# Mutating a nanobody against an HxlR family regulator

The target, an alphaproteobacterial HxlR family transcriptional regulator or one domain of it: MVLLGGAWTPNVIWYLSGGPRRFGELKSDMALISAKMLSARLKDMEDKGVITRTVMPTSPPSVEYALTDLGAELVPALKAIVSVGQRLKSRKAEIPAVLPQTG

The starting nanobody: QVQLQESGGGLVQPGGSLRLSCAASGFTVSDYIMSWVRQAPGEGREWVSVIYSKVDYIYYVDSVKGRFTIARDNVKNTLYLLMDSLKSDDTAVYYCAKRQALGRGEAKDYWGQGTQVTVSS

This is the structural model for those sequences.
């Protein structure tokens, strides 16, 4: 079963594990993705129940994306991958950051 | 009728502690994604912590990690935010939020009226 079959899906989950994000914030965090691709990915993930979009009561109102319970099930796996990367870093000085570490 | 009532705020000196409470009625707290959100004067709302309903994962914003703890009391149907080592930057109105799924990836949050936390020397 390929739950993470779409391009950029793990990256979106990783950045949203650091809290809800607006589209522009996600685009900034994922500089290599086109806006068109990010929009399509977010819609697909919404349709699959991995993320939700909500309107924050701000001035002006803003739309934010956040993980659902289903989307959050993947976060421990992603953290495990980052943890292994840190151990490999201690053996090779530095491993390039493929997924950003959030604290 | 969904209702959220925050309490426990107040004036505290830097380094102090507070426990915020969010008494919920009209729903069971453990069945929903619940959050604490804060808003300082002149700023947008910031997600402080999120506790999920079906997974053992808790989000904290980096500025509060190690100092704040979110918790549920299912007997009292209450959400807590335990705040230690408070700093002036933590001064804000703190809101409790319940996430309601609307289907097809859309959600709406229900908010309480907030409780003021002021950290001042």
């Amino acid at each position: 079963m390929v739950l993470l079959g779409g391009a950029w899906t793990p990256n979106v989950i990783w950045y949203l594990s650091g809290g809800p994000r607006r589209f522009g914030e996600l685009k900034s965090d994922m500089a290599l993705i086109s806006a068109k691709m990010l929009s399509a990915r977010l819609k697909d993930m919404e349709d699959k129940g991995v993320i939700t979009r909500t309107v924050m009561p701000t001035s002006p109102p803003s739309v934010e994306y956040a993980l659902t319970d289903l989307g959050a099930e993947l976060v421990p796996a992603l953290k495990a991958i980052v943890s292994v990367g840190q151990r490999l870093k201690s053996r090779k000085a530095e491993i390039p950051a493929v997924l950003p570490q959030t604290g | 009728q969904v209702q959220l009532q925050e309490s426990g705020g107040g004036l505290v000196q830097p380094g102090g502690s507070l426990r915020l409470s969010c008494a919920a009625s009209g729903f069971t707290v453990s069945d929903y994604i619940m959050s604490w959100v804060r808003q300082a004067p002149g700023e947008g709302r910031e997600w402080v912590s999120v506790i999920y309903s079906k997974v053992d994962y808790i989000y904290y914003v980096d500025s509060v990690k190690g100092r704040f703890t979110i918790a549920r009391d299912n007997v009292k149907n209450t959400l807590y935010l335990l705040m230690d080592s408070l700093k002036s930057d933590d001064t804000a109105v703190y809101y409790c939020a319940k996430r309601q799924a609307l289907g097809r990836g859309e959600a709406k949050d229900y908010w309480g009226q907030g409780t003021q936390v002021t950290v001042s020397s």

The site ran from the target's Gly18–Pro20 loop, across strands carrying Thr52–Met56 and Glu64–Leu67, to a helix bearing Asp69, Ala72 and Glu73. The nanobody's CDR2 covered the helix and loop, while CDR3 lay along the strand at target Arg53. Framework residues Trp47 and Trp111 rested on target Pro20 and Met56, respectively.

Numbering is sequential along each chain and follows no antibody scheme. All structures and binding outcomes here were computed, with no affinity measurements behind them.

## G105S

Predicted binding was essentially unchanged by G105S in CDR3, so the starting design remained the running best. Ser105 kept glycine's backbone hydrogen bond to target Arg53, and also packed against target Glu46 and bonded to its backbone. Binder Arg104 reached the backbone of target Asp47, while binder Ile33 left target Thr68. The extra contacts brought no net benefit.

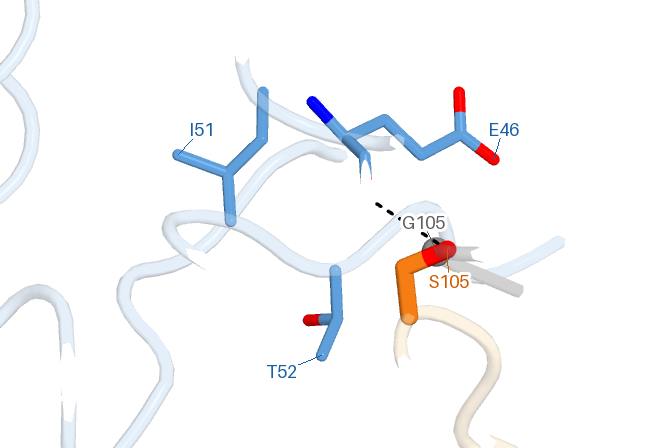
G105S beside target Glu46, Ile51 and Thr52, with the old side chain gray, the new one orange and target residues blue. These views use one predicted model apiece and draw its polar contacts as dashes; the text goes by what most predictions agree on, which may be fewer bonds.

## Y52W

Y52W in CDR2 was predicted to impair binding. Tyr52 had lain against target Leu67, Thr68, Asp69 and Ala72, where strand gives way to helix. The mutant could not be placed reliably, perhaps because the broader indole fitted this surface poorly.

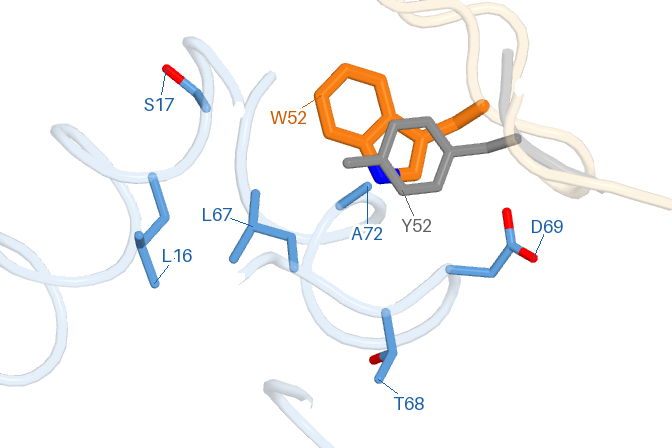
Y52W among target Ser17, Leu67, Thr68, Asp69 and Ala72.

## G105W

With G105W, predicted binding was weaker. Gly105 had paired its backbone with target Arg53, and no dependable pose emerged with tryptophan. Such a close approach of main chains probably leaves too little room for a bulky ring.

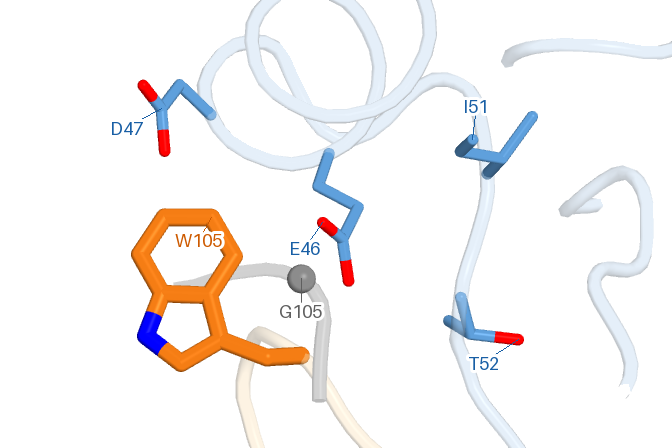
G105W near target Glu46, Asp47, Ile51 and Thr52.

## A107G

A107G in CDR3 made no appreciable difference to predicted binding and was not kept. Removing the methyl group cost the packing on target Thr52, but the backbone bond to target Arg53 survived. New hydrogen bonds, from the Gly107 backbone to target Thr54 and from binder Arg99 to target Thr52, may have compensated.

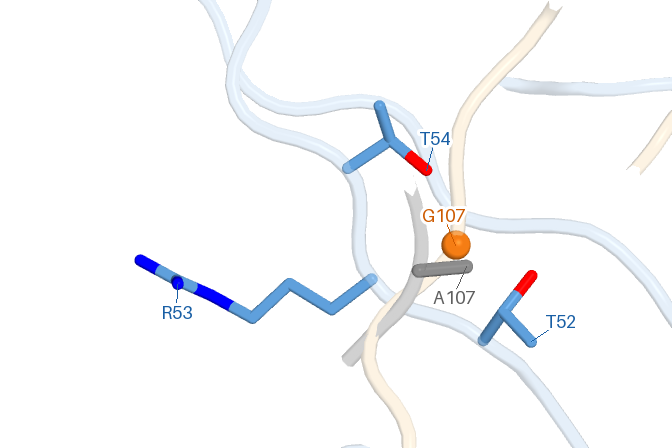
A107G alongside target Thr52, Arg53 and Thr54.

## R99L

Predicted binding weakened with R99L in CDR3. Arg99 had only grazed target Thr52, Thr54 and Ala66, yet the leucine mutant had no well-defined position on the target. Those faint contacts do not explain the loss.

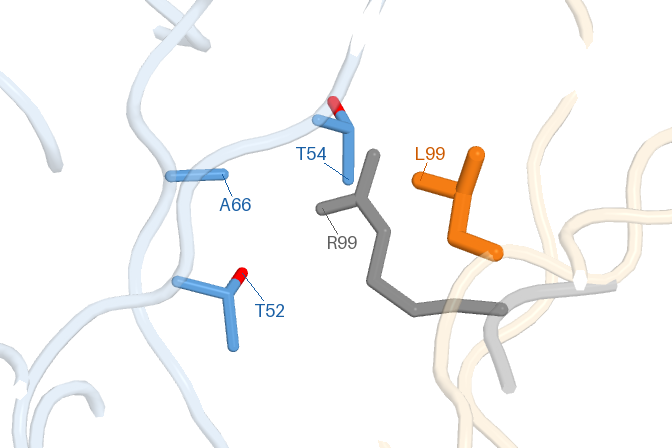
R99L laid onto the earlier design's pose, by target Thr52, Thr54 and Ala66.

## A107N

The A107N mutant was predicted to bind more weakly. Ala107 had sat against target Thr52 with its backbone bonded to Arg53, and asparagine yielded no trustworthy complex. Since glycine was tolerated, crowding by the larger, polar side chain seems plausible.

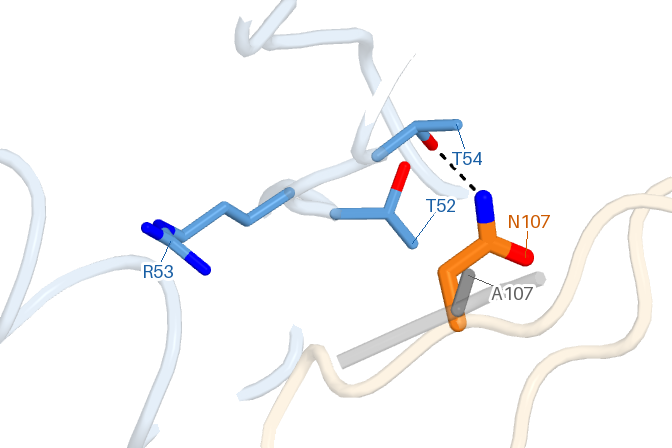
A107N next to target Thr52, Arg53 and Thr54.

## Y52L

Y52L was predicted to impair binding severely. The tyrosine ring had spanned target Leu67 to Ala72, whereas the mutant's placement was uncertain. Leucine is hydrophobic too, but its shorter, branched side chain probably cannot replace that flat face.

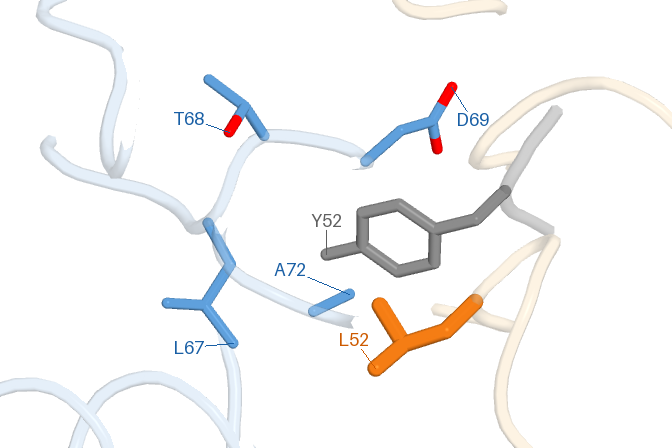
Y52L with target Leu67, Thr68, Asp69 and Ala72.

## S53K

S53K in CDR2 gave weaker predicted binding. Ser53 had hydrogen-bonded to target Asp69 through both backbone and hydroxyl; with lysine, the pose was unresolved. Although lysine complements the carboxylate's charge, it is probably too long to reproduce this short-range geometry.

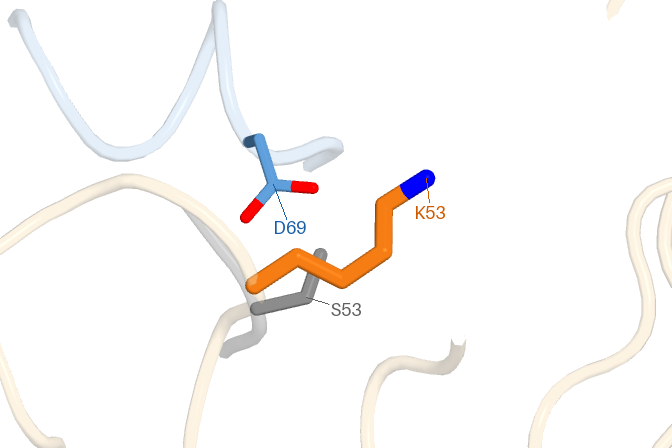
S53K beside target Asp69.

## R99N

R99N was predicted to impair binding. Arginine's light contact with target Thr52, Thr54 and Ala66 gave way to an uncertain pose. With both leucine and asparagine disfavored, arginine's reach or charge may matter, though the contacts did not show how.

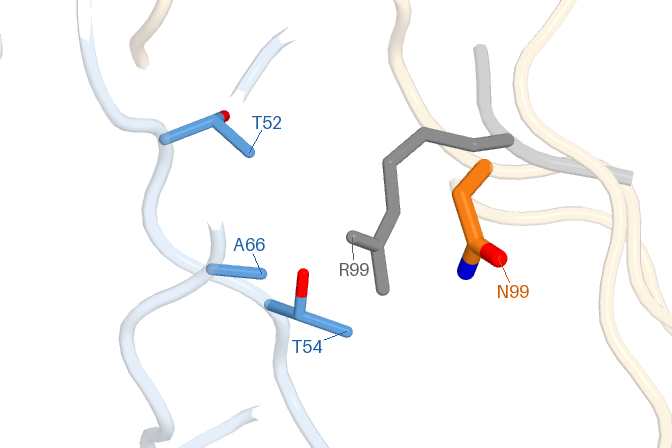
R99N near target Thr52, Thr54 and Ala66.

## A107E

Predicted binding was weaker for A107E. No reliable arrangement replaced alanine's fit against target Thr52 and Arg53. Glutamate adds bulk and charge, and together with the asparagine and glycine results this suggests room for little beyond a methyl group.

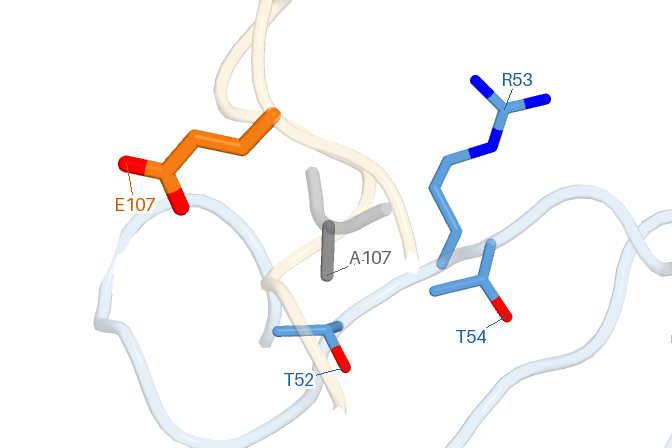
A107E laid onto the earlier design's pose, along target Thr52, Arg53 and Thr54.

## Y59T

Y59T in CDR2 was predicted to improve binding and became the running best. Thr59 gave up tyrosine's hydrogen bond to the backbone of target Gly18 but still lay against Gly18 and Gly19. Elsewhere, binder Trp47 gained packing on target Glu64, binder Val50 met target Pro20, and binder Tyr52 hydrogen-bonded to the backbone of target Leu67. A smaller residue against the glycine loop may have let the neighboring surface settle closer.

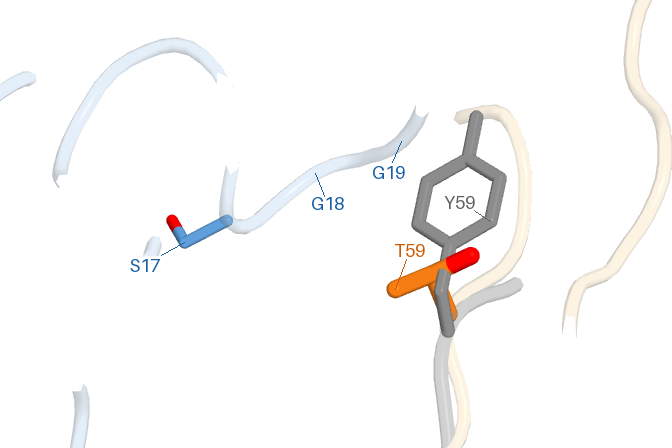
Y59T beside target Ser17, Gly18 and Gly19.

## G105S again

Added on top of Y59T, G105S weakened predicted binding. In this running best, Gly105 made backbone-to-backbone hydrogen bonds with target Glu46 and Arg53; Ser105 lost them and merely packed against Glu46. The same mutation had been neutral earlier, so its effect apparently depended on how the loop was seated.

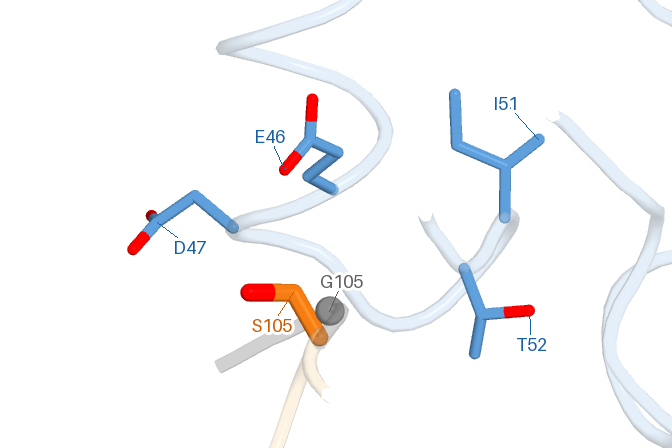
G105S with target Glu46, Asp47, Ile51 and Thr52.

## K54Y

Predicted binding was far weaker with K54Y in CDR2. Like lysine, Tyr54 packed against target Asp69 and bonded to it through the backbone, although binder Gly105 lost its bond to target Glu46. That hardly accounts for so large a drop. Removing a positive charge near target Asp69 and Glu73 may have contributed.

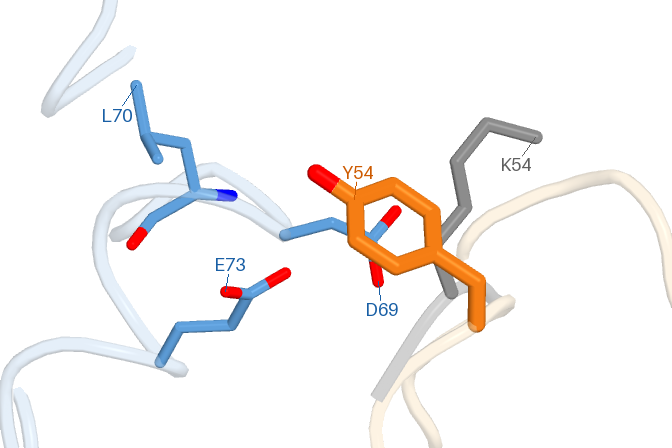
K54Y near target Asp69, Leu70 and Glu73.

## K54N

K54N was predicted to impair binding. Asn54 only brushed target Asp69, without lysine's packing or backbone hydrogen bond, and binder Trp111 lost contact with target Pro57. As with tyrosine, a neutral residue may suit this acidic patch less well.

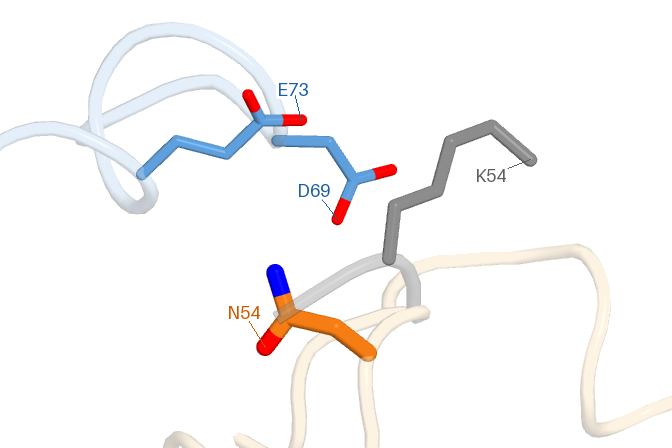
K54N by target Asp69 and Glu73, with the old binder laid onto the new pose.

## D109Y

With D109Y in CDR3, predicted binding was stronger, and the mutation joined Y59T in the running best. Asp109 had scarcely reached target Thr54, whereas Tyr109 packed against both Thr54 and Met56. An aromatic ring probably suits their methyl and thioether groups better than a carboxylate does.

Binder Arg99 also gained a hydrogen bond to the backbone of target Leu67, and the binder's Ala107 backbone gained one to target Thr54. In exchange, binder Gly105 lost its bond to target Glu46, and binder Trp111 left target Pro57.

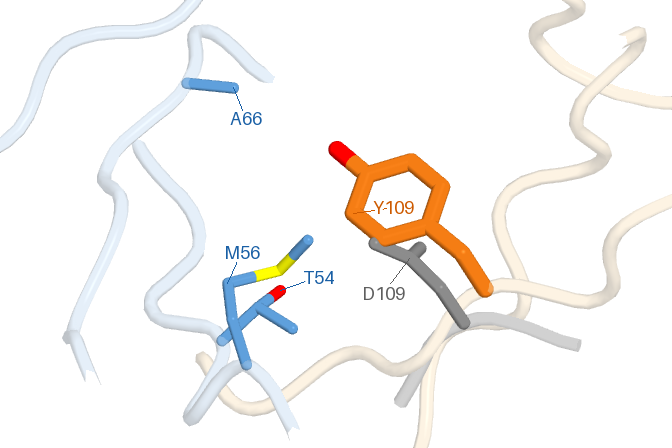
D109Y with target Thr54, Met56 and Ala66.

## K54N again

On the design carrying Y59T and D109Y, K54N again gave weaker predicted binding. This time Asn54 retained the packing and backbone bond to target Asp69, and binder Ile33 gained contact with target Thr68. The contacts therefore leave the result unexplained, though loss of positive charge would fit every mutant at this position.

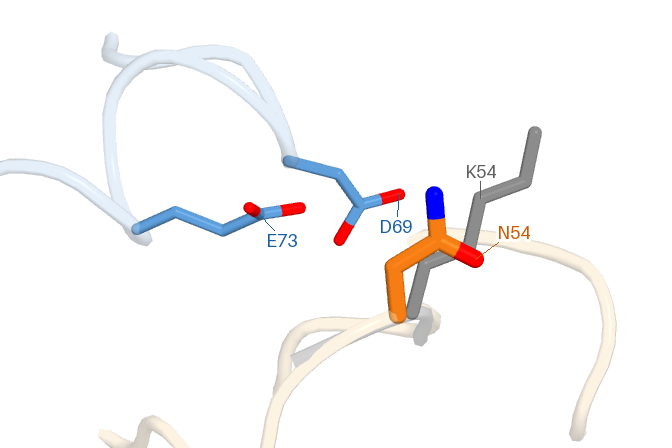
K54N beside target Asp69 and Glu73.

## Y52I

Y52I made predicted binding much weaker. Tyr52 by then both covered target Leu67, Thr68, Asp69 and Ala72 and hydrogen-bonded to the Leu67 backbone. Isoleucine, with neither ring nor hydroxyl, produced no convincing pose. Both aliphatic replacements incurred larger setbacks than tryptophan, suggesting that a flat ring of the appropriate size matters.

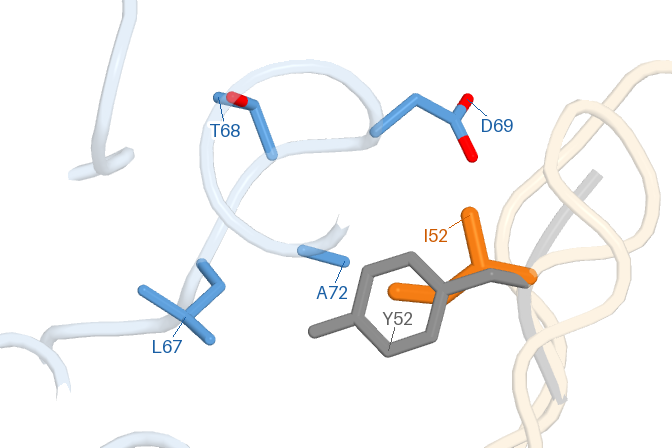
Y52I laid onto the earlier design's pose, among target Leu67, Thr68, Asp69 and Ala72.

## The final design and what the predictions favor

The best design overall carried Y59T and D109Y: QVQLQESGGGLVQPGGSLRLSCAASGFTVSDYIMSWVRQAPGEGREWVSVIYSKVDYITYVDSVKGRFTIARDNVKNTLYLLMDSLKSDDTAVYYCAKRQALGRGEAKYYWGQGTQVTVSS

Its predicted binding was far stronger than that of the starting nanobody, and its interface was modelled with moderate confidence.

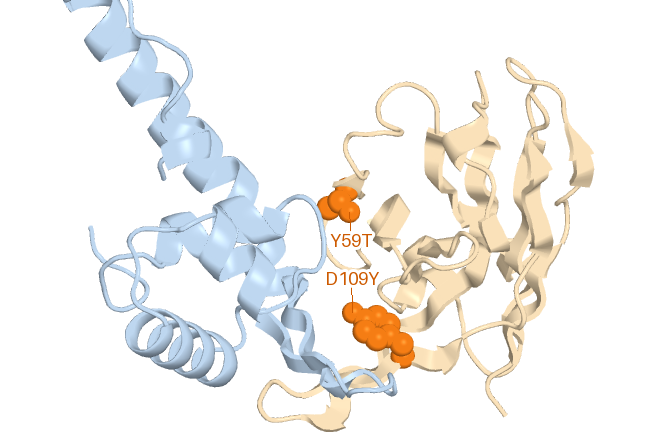
The final complex, with the target pale blue, the binder pale orange and the Y59T and D109Y side chains as orange spheres.

In CDR2, the predictions favor Tyr52 across target Leu67–Ala72, a small hydrogen-bonding Ser53 at target Asp69, and positively charged Lys54 beside that acidic residue. Against the target's glycine loop they prefer compact Thr59 to tyrosine, with binder Trp47 and Val50 covering target Pro20.

In CDR3, they favor small residues, Gly105 and Ala107, whose backbones pair with target Arg53 beside its salt bridge to binder Glu106. They also favor the long, charged Arg99 reaching target Leu67 and an aromatic Tyr109 over target Thr54 and Met56.

On the binder, they argue against aliphatic or oversized replacements for Tyr52, a long side chain at 53, neutral replacements for Lys54 or Arg99, and added bulk at 105 or 107, where the two backbones run closely together.